# Nanobody substitutions against an IPT/TIG domain protein

Target, an IPT/TIG domain-containing protein from Candidatus Nitrosotalea sp. TS: MTIQLDKSPPIYSTGSLVQISGTGAGQQVGVIISILASNSTLVTLDIQSTNRGDYSTEWLVPTSFSTGSYTVQVKTIVGTITTPITIQ

Starting nanobody: QVQLVESGGGSVQAGGSLRLSCAASGRTSSIDQVAWFRQAPGKERENVAVISISSGSTYYAESVKGRFTISRDNAKNTVYLQMNSLKPEDTAVYYCAASVILGRTGNNLYNKLYWGQGTQVTVSS

Predicted complex (target, then binder):
């Protein structure tokens, strides 16, 4: 299972759109995408994977979102993968 | 659960003005933020402006600062984009998007983004 963000390095401002995608999630399964701060979940996106096990969604960073380092977590029946994201 | 309809697009000469509207219907009390995006032919979709519905806080792309103004009318469930001093480079399909909070567990906000169908803006030199 993979995870990709549309920017490299993954640095986003408040008000910007984050595109989150990946492969190998399992076919037509629930995909739970979370924005984590330390041990706290701040945002959850609940979507479904395709016939081919791909997933794609977008997150609009709130204008009031605190700057800092966060983790994007993708969890499916296949497993869990994370990648860092920076909001500035 | 939320539907968005853009209007106000059209053709205008460079230096002119247009006002776009994004009318929301459905479960509009759950809308957190509304954004305008645009996509020119052969280009990626880009953020233009964002407004927080509850606070009124705004964000503008650098290319439109001082020329475009995003505003809200919460009584009408409508967000506006006033576009002044238009340039040919502003030619694009403009989309509104709404970030909706579907639910909350502690600090965790269950979020979904809804898109409108788009409205064409054409600026001729």
């Amino acid at each position: 299972m993979t995870i990709q963000l549309d920017k490299s390095p993954p640095i986003y401002s408040t008000g910007s759109l984050v595109q989150i995608s990946g492969t190998g999630a399992g076919q037509q399964v629930g995909v739970i995408i979370s924005i984590l701060a330390s041990n706290s979940t701040l945002v959850t996106l609940d979507i479904q994977s395709t016939n081919r096990g791909d997933y794609s969604t977008e997150w609009l960073v709130p204008t009031s979102f605190s700057t800092g380092s966060y983790t994007v977590q993708v969890k499916t029946i296949v497993g869990t993968i994370t990648t860092p994201i920076t909001i500035q | 659960q939320v539907q968005l309809v853009e209007s106000g697009g059209g053709s205008v000469q460079a230096g002119g003005s247009l006002r776009l509207s994004c009318a929301a219907s459905g479960r509009t009390s759950s809308i957190d933020q509304v954004a305008w995006f645009r996509q020119a032919p052969g280009k990626e979709r880009e953020n233009v402006a964002v407004i927080s519905i509850s606070s009124g806080s705004t964000y503008y792309a650098e290319s439109v600062k001082g020329r475009f103004t995003i505003s809200r009318d919460n009584a009408k469930n409508t967000v506006y984009l006033q576009m002044n001093s238009l340039k040919p480079e502003d030619t694009a399909v403009y989309y509104c998007a709404a970030s909706v909070i579907l639910g909350r567990t502690g600090n965790n906000l269950y979020n979904k983004l809804y898109w409108g169908q788009g409205t064409q803006v054409t600026v001729s030199s």

The site comprised target strand residues around Gly15–Leu17, Thr41–Thr44 and Glu58–Leu60, plus a loop bearing Pro62 and Thr63. The nanobody's CDR3 paired backbone to backbone with the Thr41–Thr44 strand, CDR1 and CDR2 lay near Thr63 and Gly15, and framework residues covered Leu17. Numbering runs sequentially along each chain, without an antibody scheme.

Every structure here, and every gain, loss or neutral effect, was a computational estimate rather than a measurement.

## CDR3 and the edge of CDR2

Trial 1, L113N, was predicted to bind far worse than the starting design, then the current lead. The binder's Leu113 had rested against the target's Leu60, and with asparagine no reliable pose emerged. A polar amide was probably a poor partner for that hydrocarbon side chain.

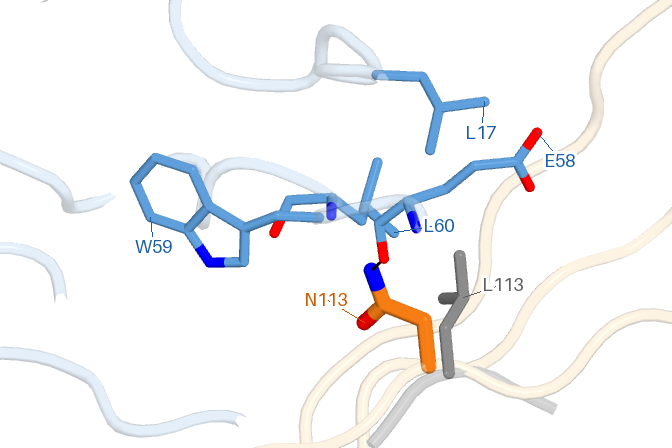
L113N near target Leu17, Glu58, Trp59 and Leu60, with the old side chain gray, the new one orange and target residues blue. In every panel, a dashed line is a polar contact in that particular model; a bond that most other predictions lack is treated as absent in the text.

In trial 2, mutant L113T showed greatly diminished predicted binding. Again the complex could not be modelled with confidence. Threonine offers a methyl group, but is shorter and more polar than leucine, and presumably could not cover the target's Leu60 as well.

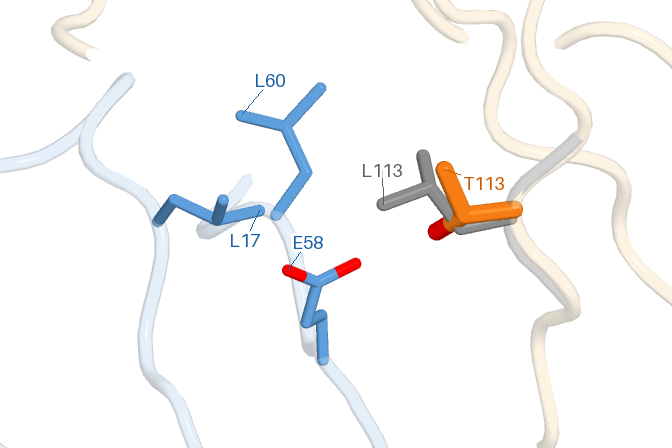
L113T laid onto the earlier design's pose, near target Leu17, Glu58 and Leu60.

Trial 3 combined N108S and L109T, giving a probably worse binder in the model. The binder's Asn108 had hydrogen-bonded to the backbone of target Thr41 and to both backbone and side chain of Thr44. Serine lost those bonds and simply lay against Thr41 and Leu42. The new Thr109 kept leucine's backbone pairing with target Leu42 and Thr44, while binder Ser99 gained contact with target Leu60. This trial could not separate the two substitutions, and neither was kept.

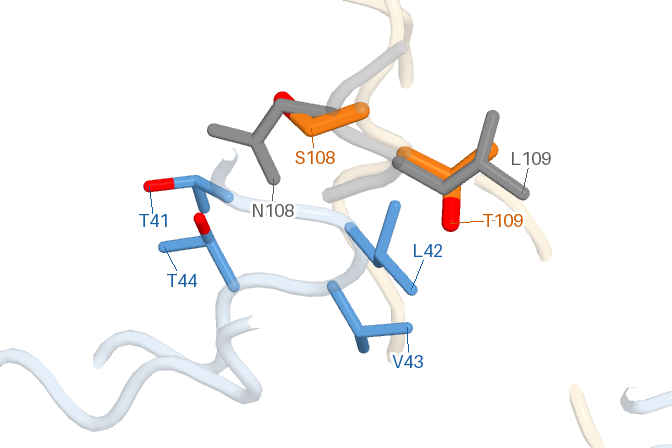
N108S and L109T beside target Thr41, Leu42, Val43 and Thr44.

Following S57T in trial 4, computed binding was essentially unaltered. Serine and threonine at this CDR2 position both only grazed the target's Thr63, so the extra methyl apparently had little to act on. Ser57 stayed.

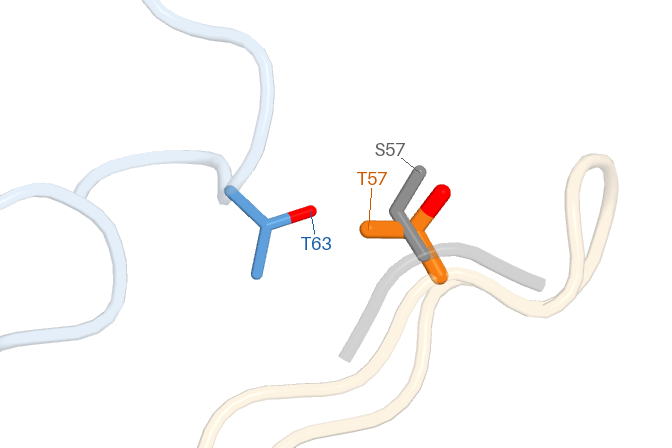
S57T near target Thr63.

The trial 5 binder, carrying N107S and L113W, was predicted to underperform the current lead by a wide margin. Its pose was uncertain. Binder Asn107 had only brushed target Ser40, Thr41 and Leu42, whereas Leu113 had sat on Leu60. Given the earlier trials at 113, an oversized tryptophan was the likelier cause, though it was never tried alone.

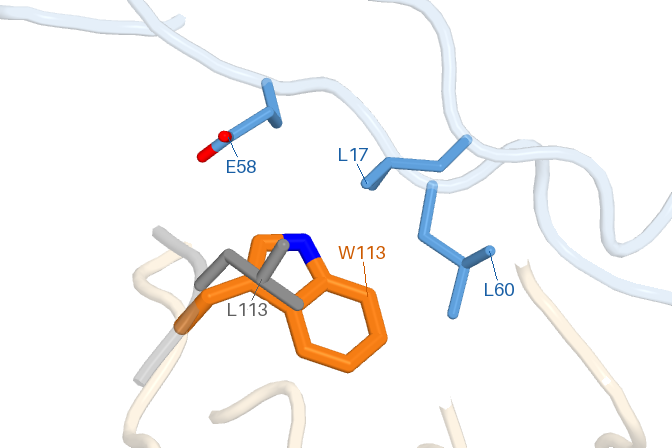
L113W near target Leu17, Glu58 and Leu60.

With N108W applied in trial 6, binding was expected to weaken sharply. No dependable pose remained. The binder's compact Asn108 had fitted against target Thr41 and Thr44, and a bulky indole may have crowded the spot where CDR3 met that strand.

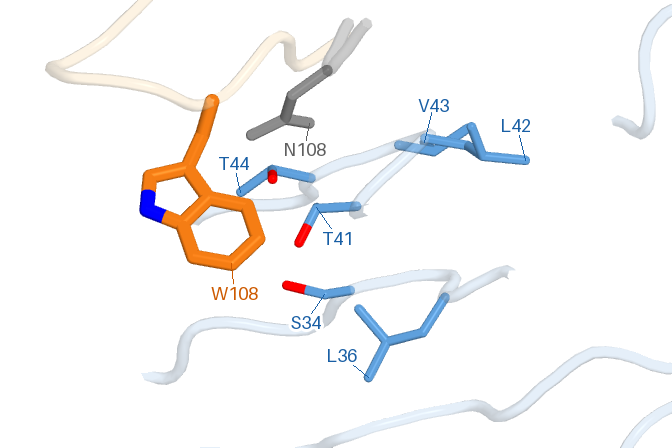
N108W laid onto the earlier design's pose, near target Ser34, Leu36 and Thr41–Thr44.

## The Thr14 and Thr63 loops and the Thr44 strand

Trial 7, Y59R with Y110L, came out better than the current lead in predicted binding. In CDR2, Tyr59 had leaned on the target's Gly15, while arginine, a long hydrogen-bond donor, reached the backbone and side chain of target Thr14. In CDR3, Leu110 lay against target Thr44 just as tyrosine had. Binder Val50 lost its contact with target Leu60. Neither substitution could be credited alone, and both went into the new lead.

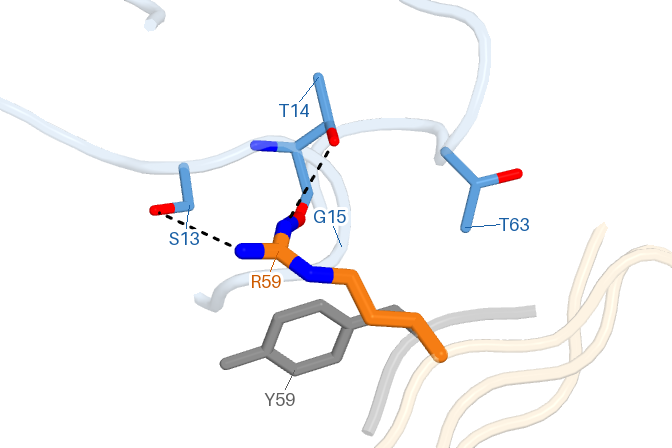
Y59R near target Ser13, Thr14, Gly15 and Thr63.

In trial 8, mutant Q33D showed enhanced predicted binding. In the current lead, CDR1's Gln33 had touched target Leu60 and Pro62 and hydrogen-bonded to the Thr63 backbone. Aspartate gave up the first two residues but kept the backbone bond, settled against Thr63 and bonded to its side chain too. A short carboxylate seemed well placed to accept from both the backbone amide and the hydroxyl. Asp33 was carried forward.

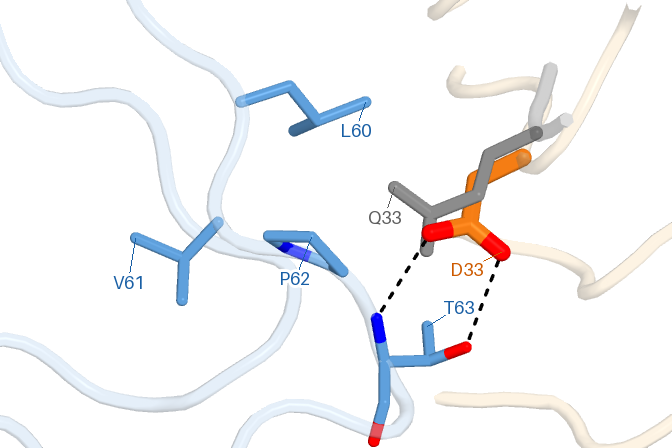
Q33D near target Leu60, Val61, Pro62 and Thr63.

Trial 9, N111Y, was modelled as probably a better binder. The binder's Asn111 had paired with the backbone of target Thr44 and contacted Val43. Tyrosine retained both interactions and extended to target Pro62. Aromatic rings sit well against proline, so this added nonpolar contact plausibly explained the gain. This design became the current lead.

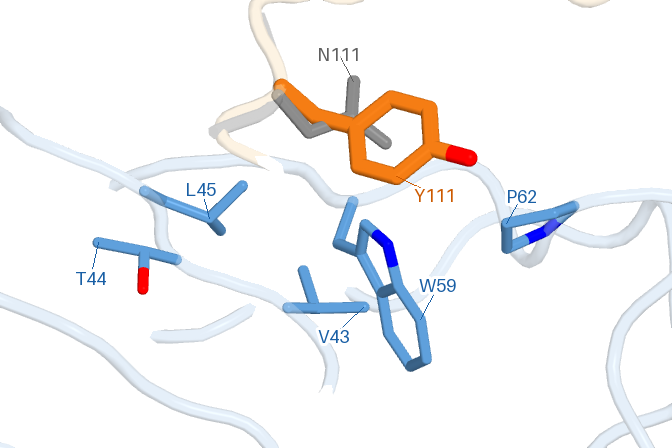
N111Y near target Val43, Thr44, Leu45, Trp59 and Pro62.

Following L110I in trial 10, predicted binding was about the same. The binder's Leu110 had rested on target Thr44, which isoleucine hardly reached. That side-chain contact apparently contributed little, and leucine was retained.

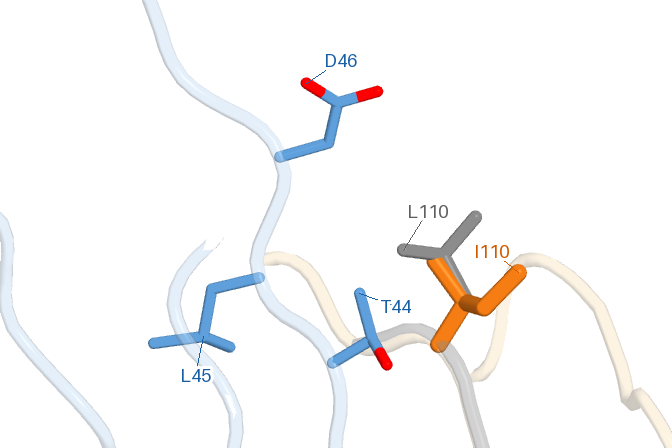
L110I near target Thr44, Leu45 and Asp46.

The trial 11 binder, carrying D33S, underperformed the current lead in computed binding. Serine lost aspartate's hydrogen bonds and close fit with target Thr63 and only skimmed Leu60. Binder Leu113 also lost a contact with target Glu58. Although serine can hydrogen-bond, it was probably too short to replace the carboxylate here.

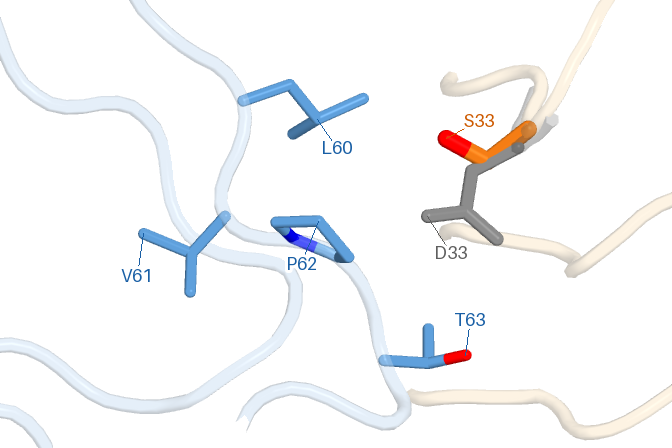
D33S near target Leu60, Val61, Pro62 and Thr63.

With R59I applied in trial 12, binding was expected to persist unchanged. The binder's Arg59 had hydrogen-bonded to target Thr14, and isoleucine made nonpolar contact with it instead. Threonine has both a hydroxyl and a methyl, which may be why either partner served. Arg59 stayed, though its charge and hydrogen bonding looked dispensable.

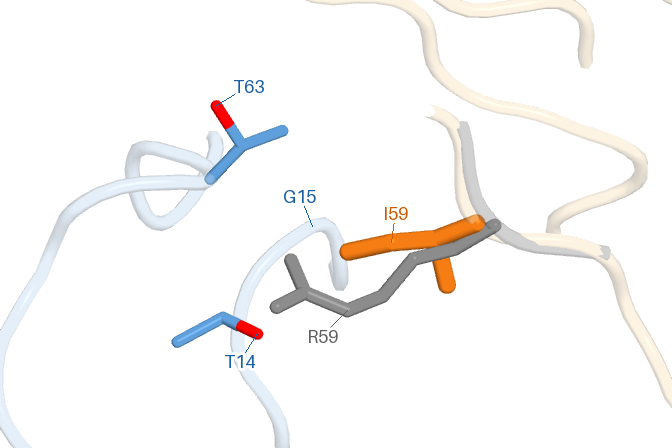
R59I near target Thr14, Gly15 and Thr63.

## Around Leu60, Pro62 and Thr63

Trial 13, S52F with Y111F, was far worse than the current lead in predicted binding. The model found no convincing placement. Binder Ser52 had been at the fringe of target Thr63, while Tyr111 had contacted Val43 and Pro62 and paired with the Thr44 backbone. A rigid ring at 52 might have obstructed the target loop, or the hydroxyl at 111 might have mattered. The earlier contacts did not settle which.

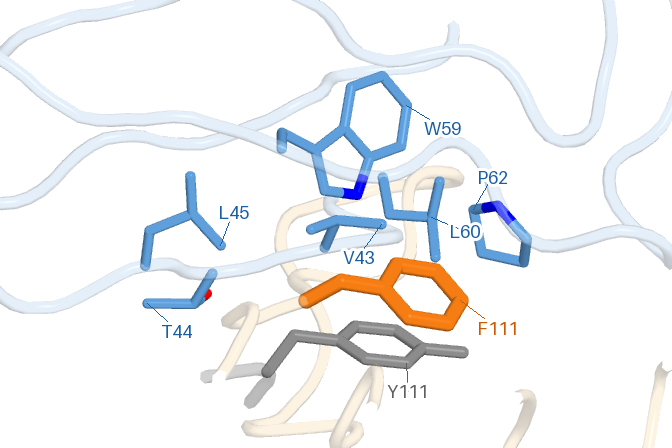
Y111F laid onto the earlier design's pose, near target Val43–Leu45, Trp59, Leu60 and Pro62.

In trial 14, mutant D33F showed severely diminished predicted binding, with no trustworthy pose. Phenylalanine could not supply the hydrogen bonds that the binder's Asp33 had made to target Thr63, and its bulk probably made matters worse.

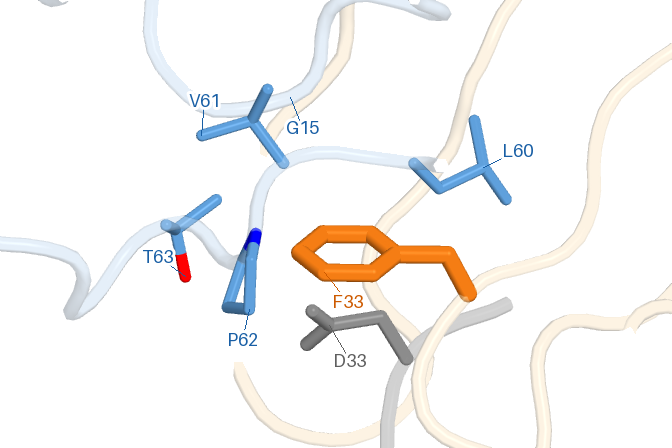
D33F near target Gly15 and Leu60–Thr63.

Trial 15, S99W, was computed to be a much worse binder. CDR3's small Ser99 had sat against the target's Leu60, and the tryptophan variant could not be placed reliably. A hydrophobic partner might seem attractive for leucine, but there was probably no room for one this large.

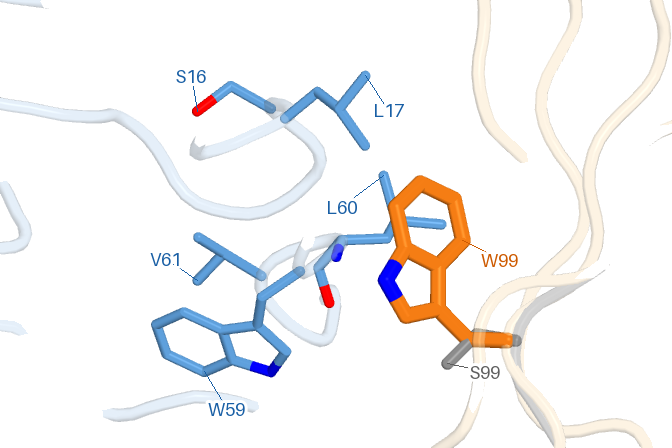
S99W laid onto the earlier design's pose, near target Ser16, Leu17 and Trp59–Val61.

## Along the strands and their periphery

Following L110M in trial 16, predicted binding was effectively unaltered. Like isoleucine, flexible methionine made only glancing contact with target Thr44, where the binder's Leu110 had rested. This again suggested a permissive position, and the current lead stood.

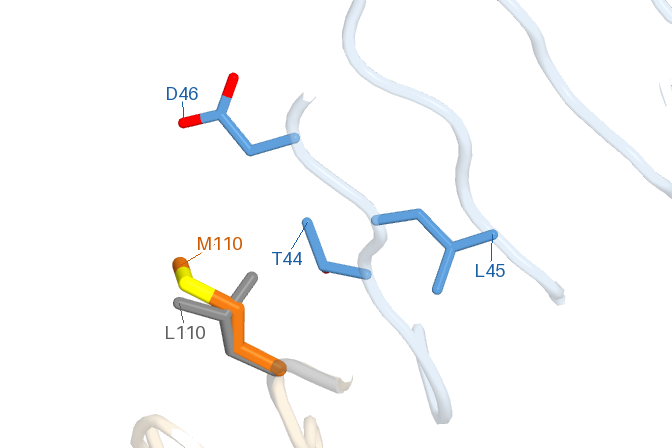
L110M near target Thr44, Leu45 and Asp46.

The trial 17 binder, carrying L113K, was predicted to fall far short of the current lead. Binder Leu113 had lain against target Glu58 and Leu60. Lysine might in principle pair with the glutamate, but no credible pose resulted. Putting a charge beside Leu60 likely cost more than any salt bridge could repay.

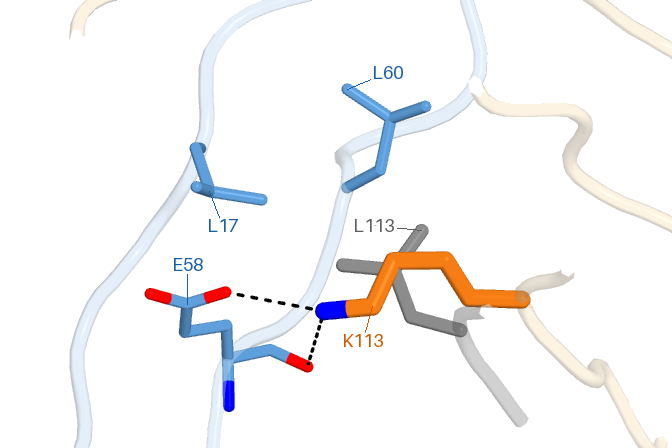
L113K near target Leu17, Glu58 and Leu60.

With S52R applied in trial 18, binding was expected to hold steady. The binder's Ser52 had just grazed target Thr63, and arginine did the same to Thr63 and Ser64, while binder Ala35 lost contact with target Leu60. A flexible side chain could presumably turn toward solvent, so this did not clear the rigid phenylalanine of trial 13. Ser52 stayed.

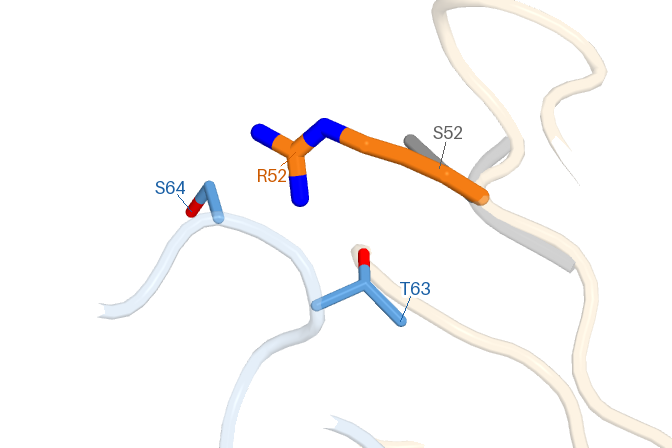
S52R near target Thr63 and Ser64.

Trial 19, N108S alone, was about equivalent to the current lead in predicted binding. Serine lost the binder asparagine's bond to the target's Thr44 backbone, but kept a bond to the Thr44 side chain and contact with Thr41, and added contact with Leu42. This cast suspicion on L109T in trial 3, although the background had changed since then. Asn108 was retained.

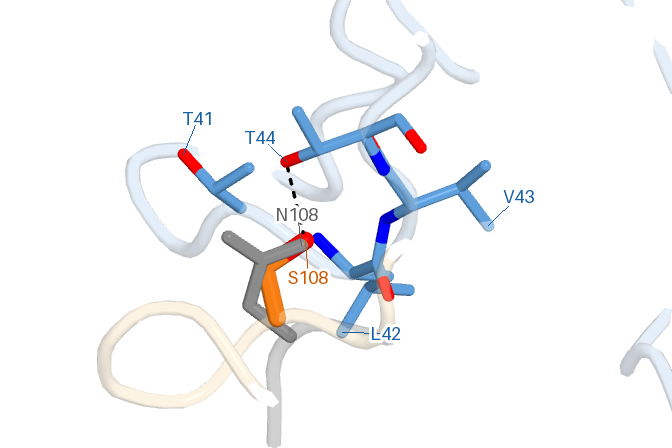
N108S beside target Thr41, Leu42, Val43 and Thr44.

## The interface as a whole

The best design was the one from trial 9, carrying Q33D, Y59R, Y110L and N111Y. It had a confidently modelled interface and was predicted to bind far better than the start.

Its sequence: QVQLVESGGGSVQAGGSLRLSCAASGRTSSIDDVAWFRQAPGKERENVAVISISSGSTRYAESVKGRFTISRDNAKNTVYLQMNSLKPEDTAVYYCAASVILGRTGNNLLYKLYWGQGTQVTVSS

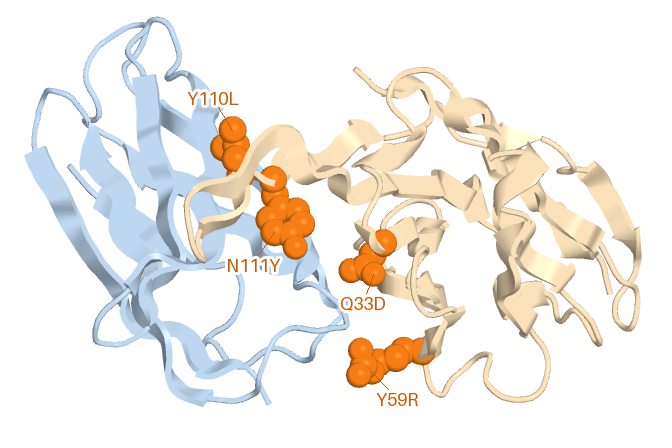
The whole final complex, with the target pale blue, the binder pale orange and side chains differing from the start as orange spheres.

The predictions favored a binder whose CDR3 backbone, at 109 and 111, paired with target Leu42 and Thr44, with a small polar residue at 108 and probably leucine at 109. They favored tyrosine at binder 111 to reach target Pro62, aspartate at binder 33 to hydrogen-bond with target Thr63, and leucine at binder 113 against target Leu60, accompanied by the small Ala35 and Ser99. The binder's framework contributed as well, though it was never varied: Phe37 and Trp115 covered target Leu17, Asn47 bonded to the Gly15 backbone, and Arg45 formed a salt bridge with Glu58.

Binder positions 57, 59 and 110 tolerated the alternatives tried, and 52 accepted arginine. The predictions argued against polar or charged residues at 113, against shrinking Asp33 to serine, and against large aromatics at 33, 99 and 108, and probably at 113 and possibly 52 too.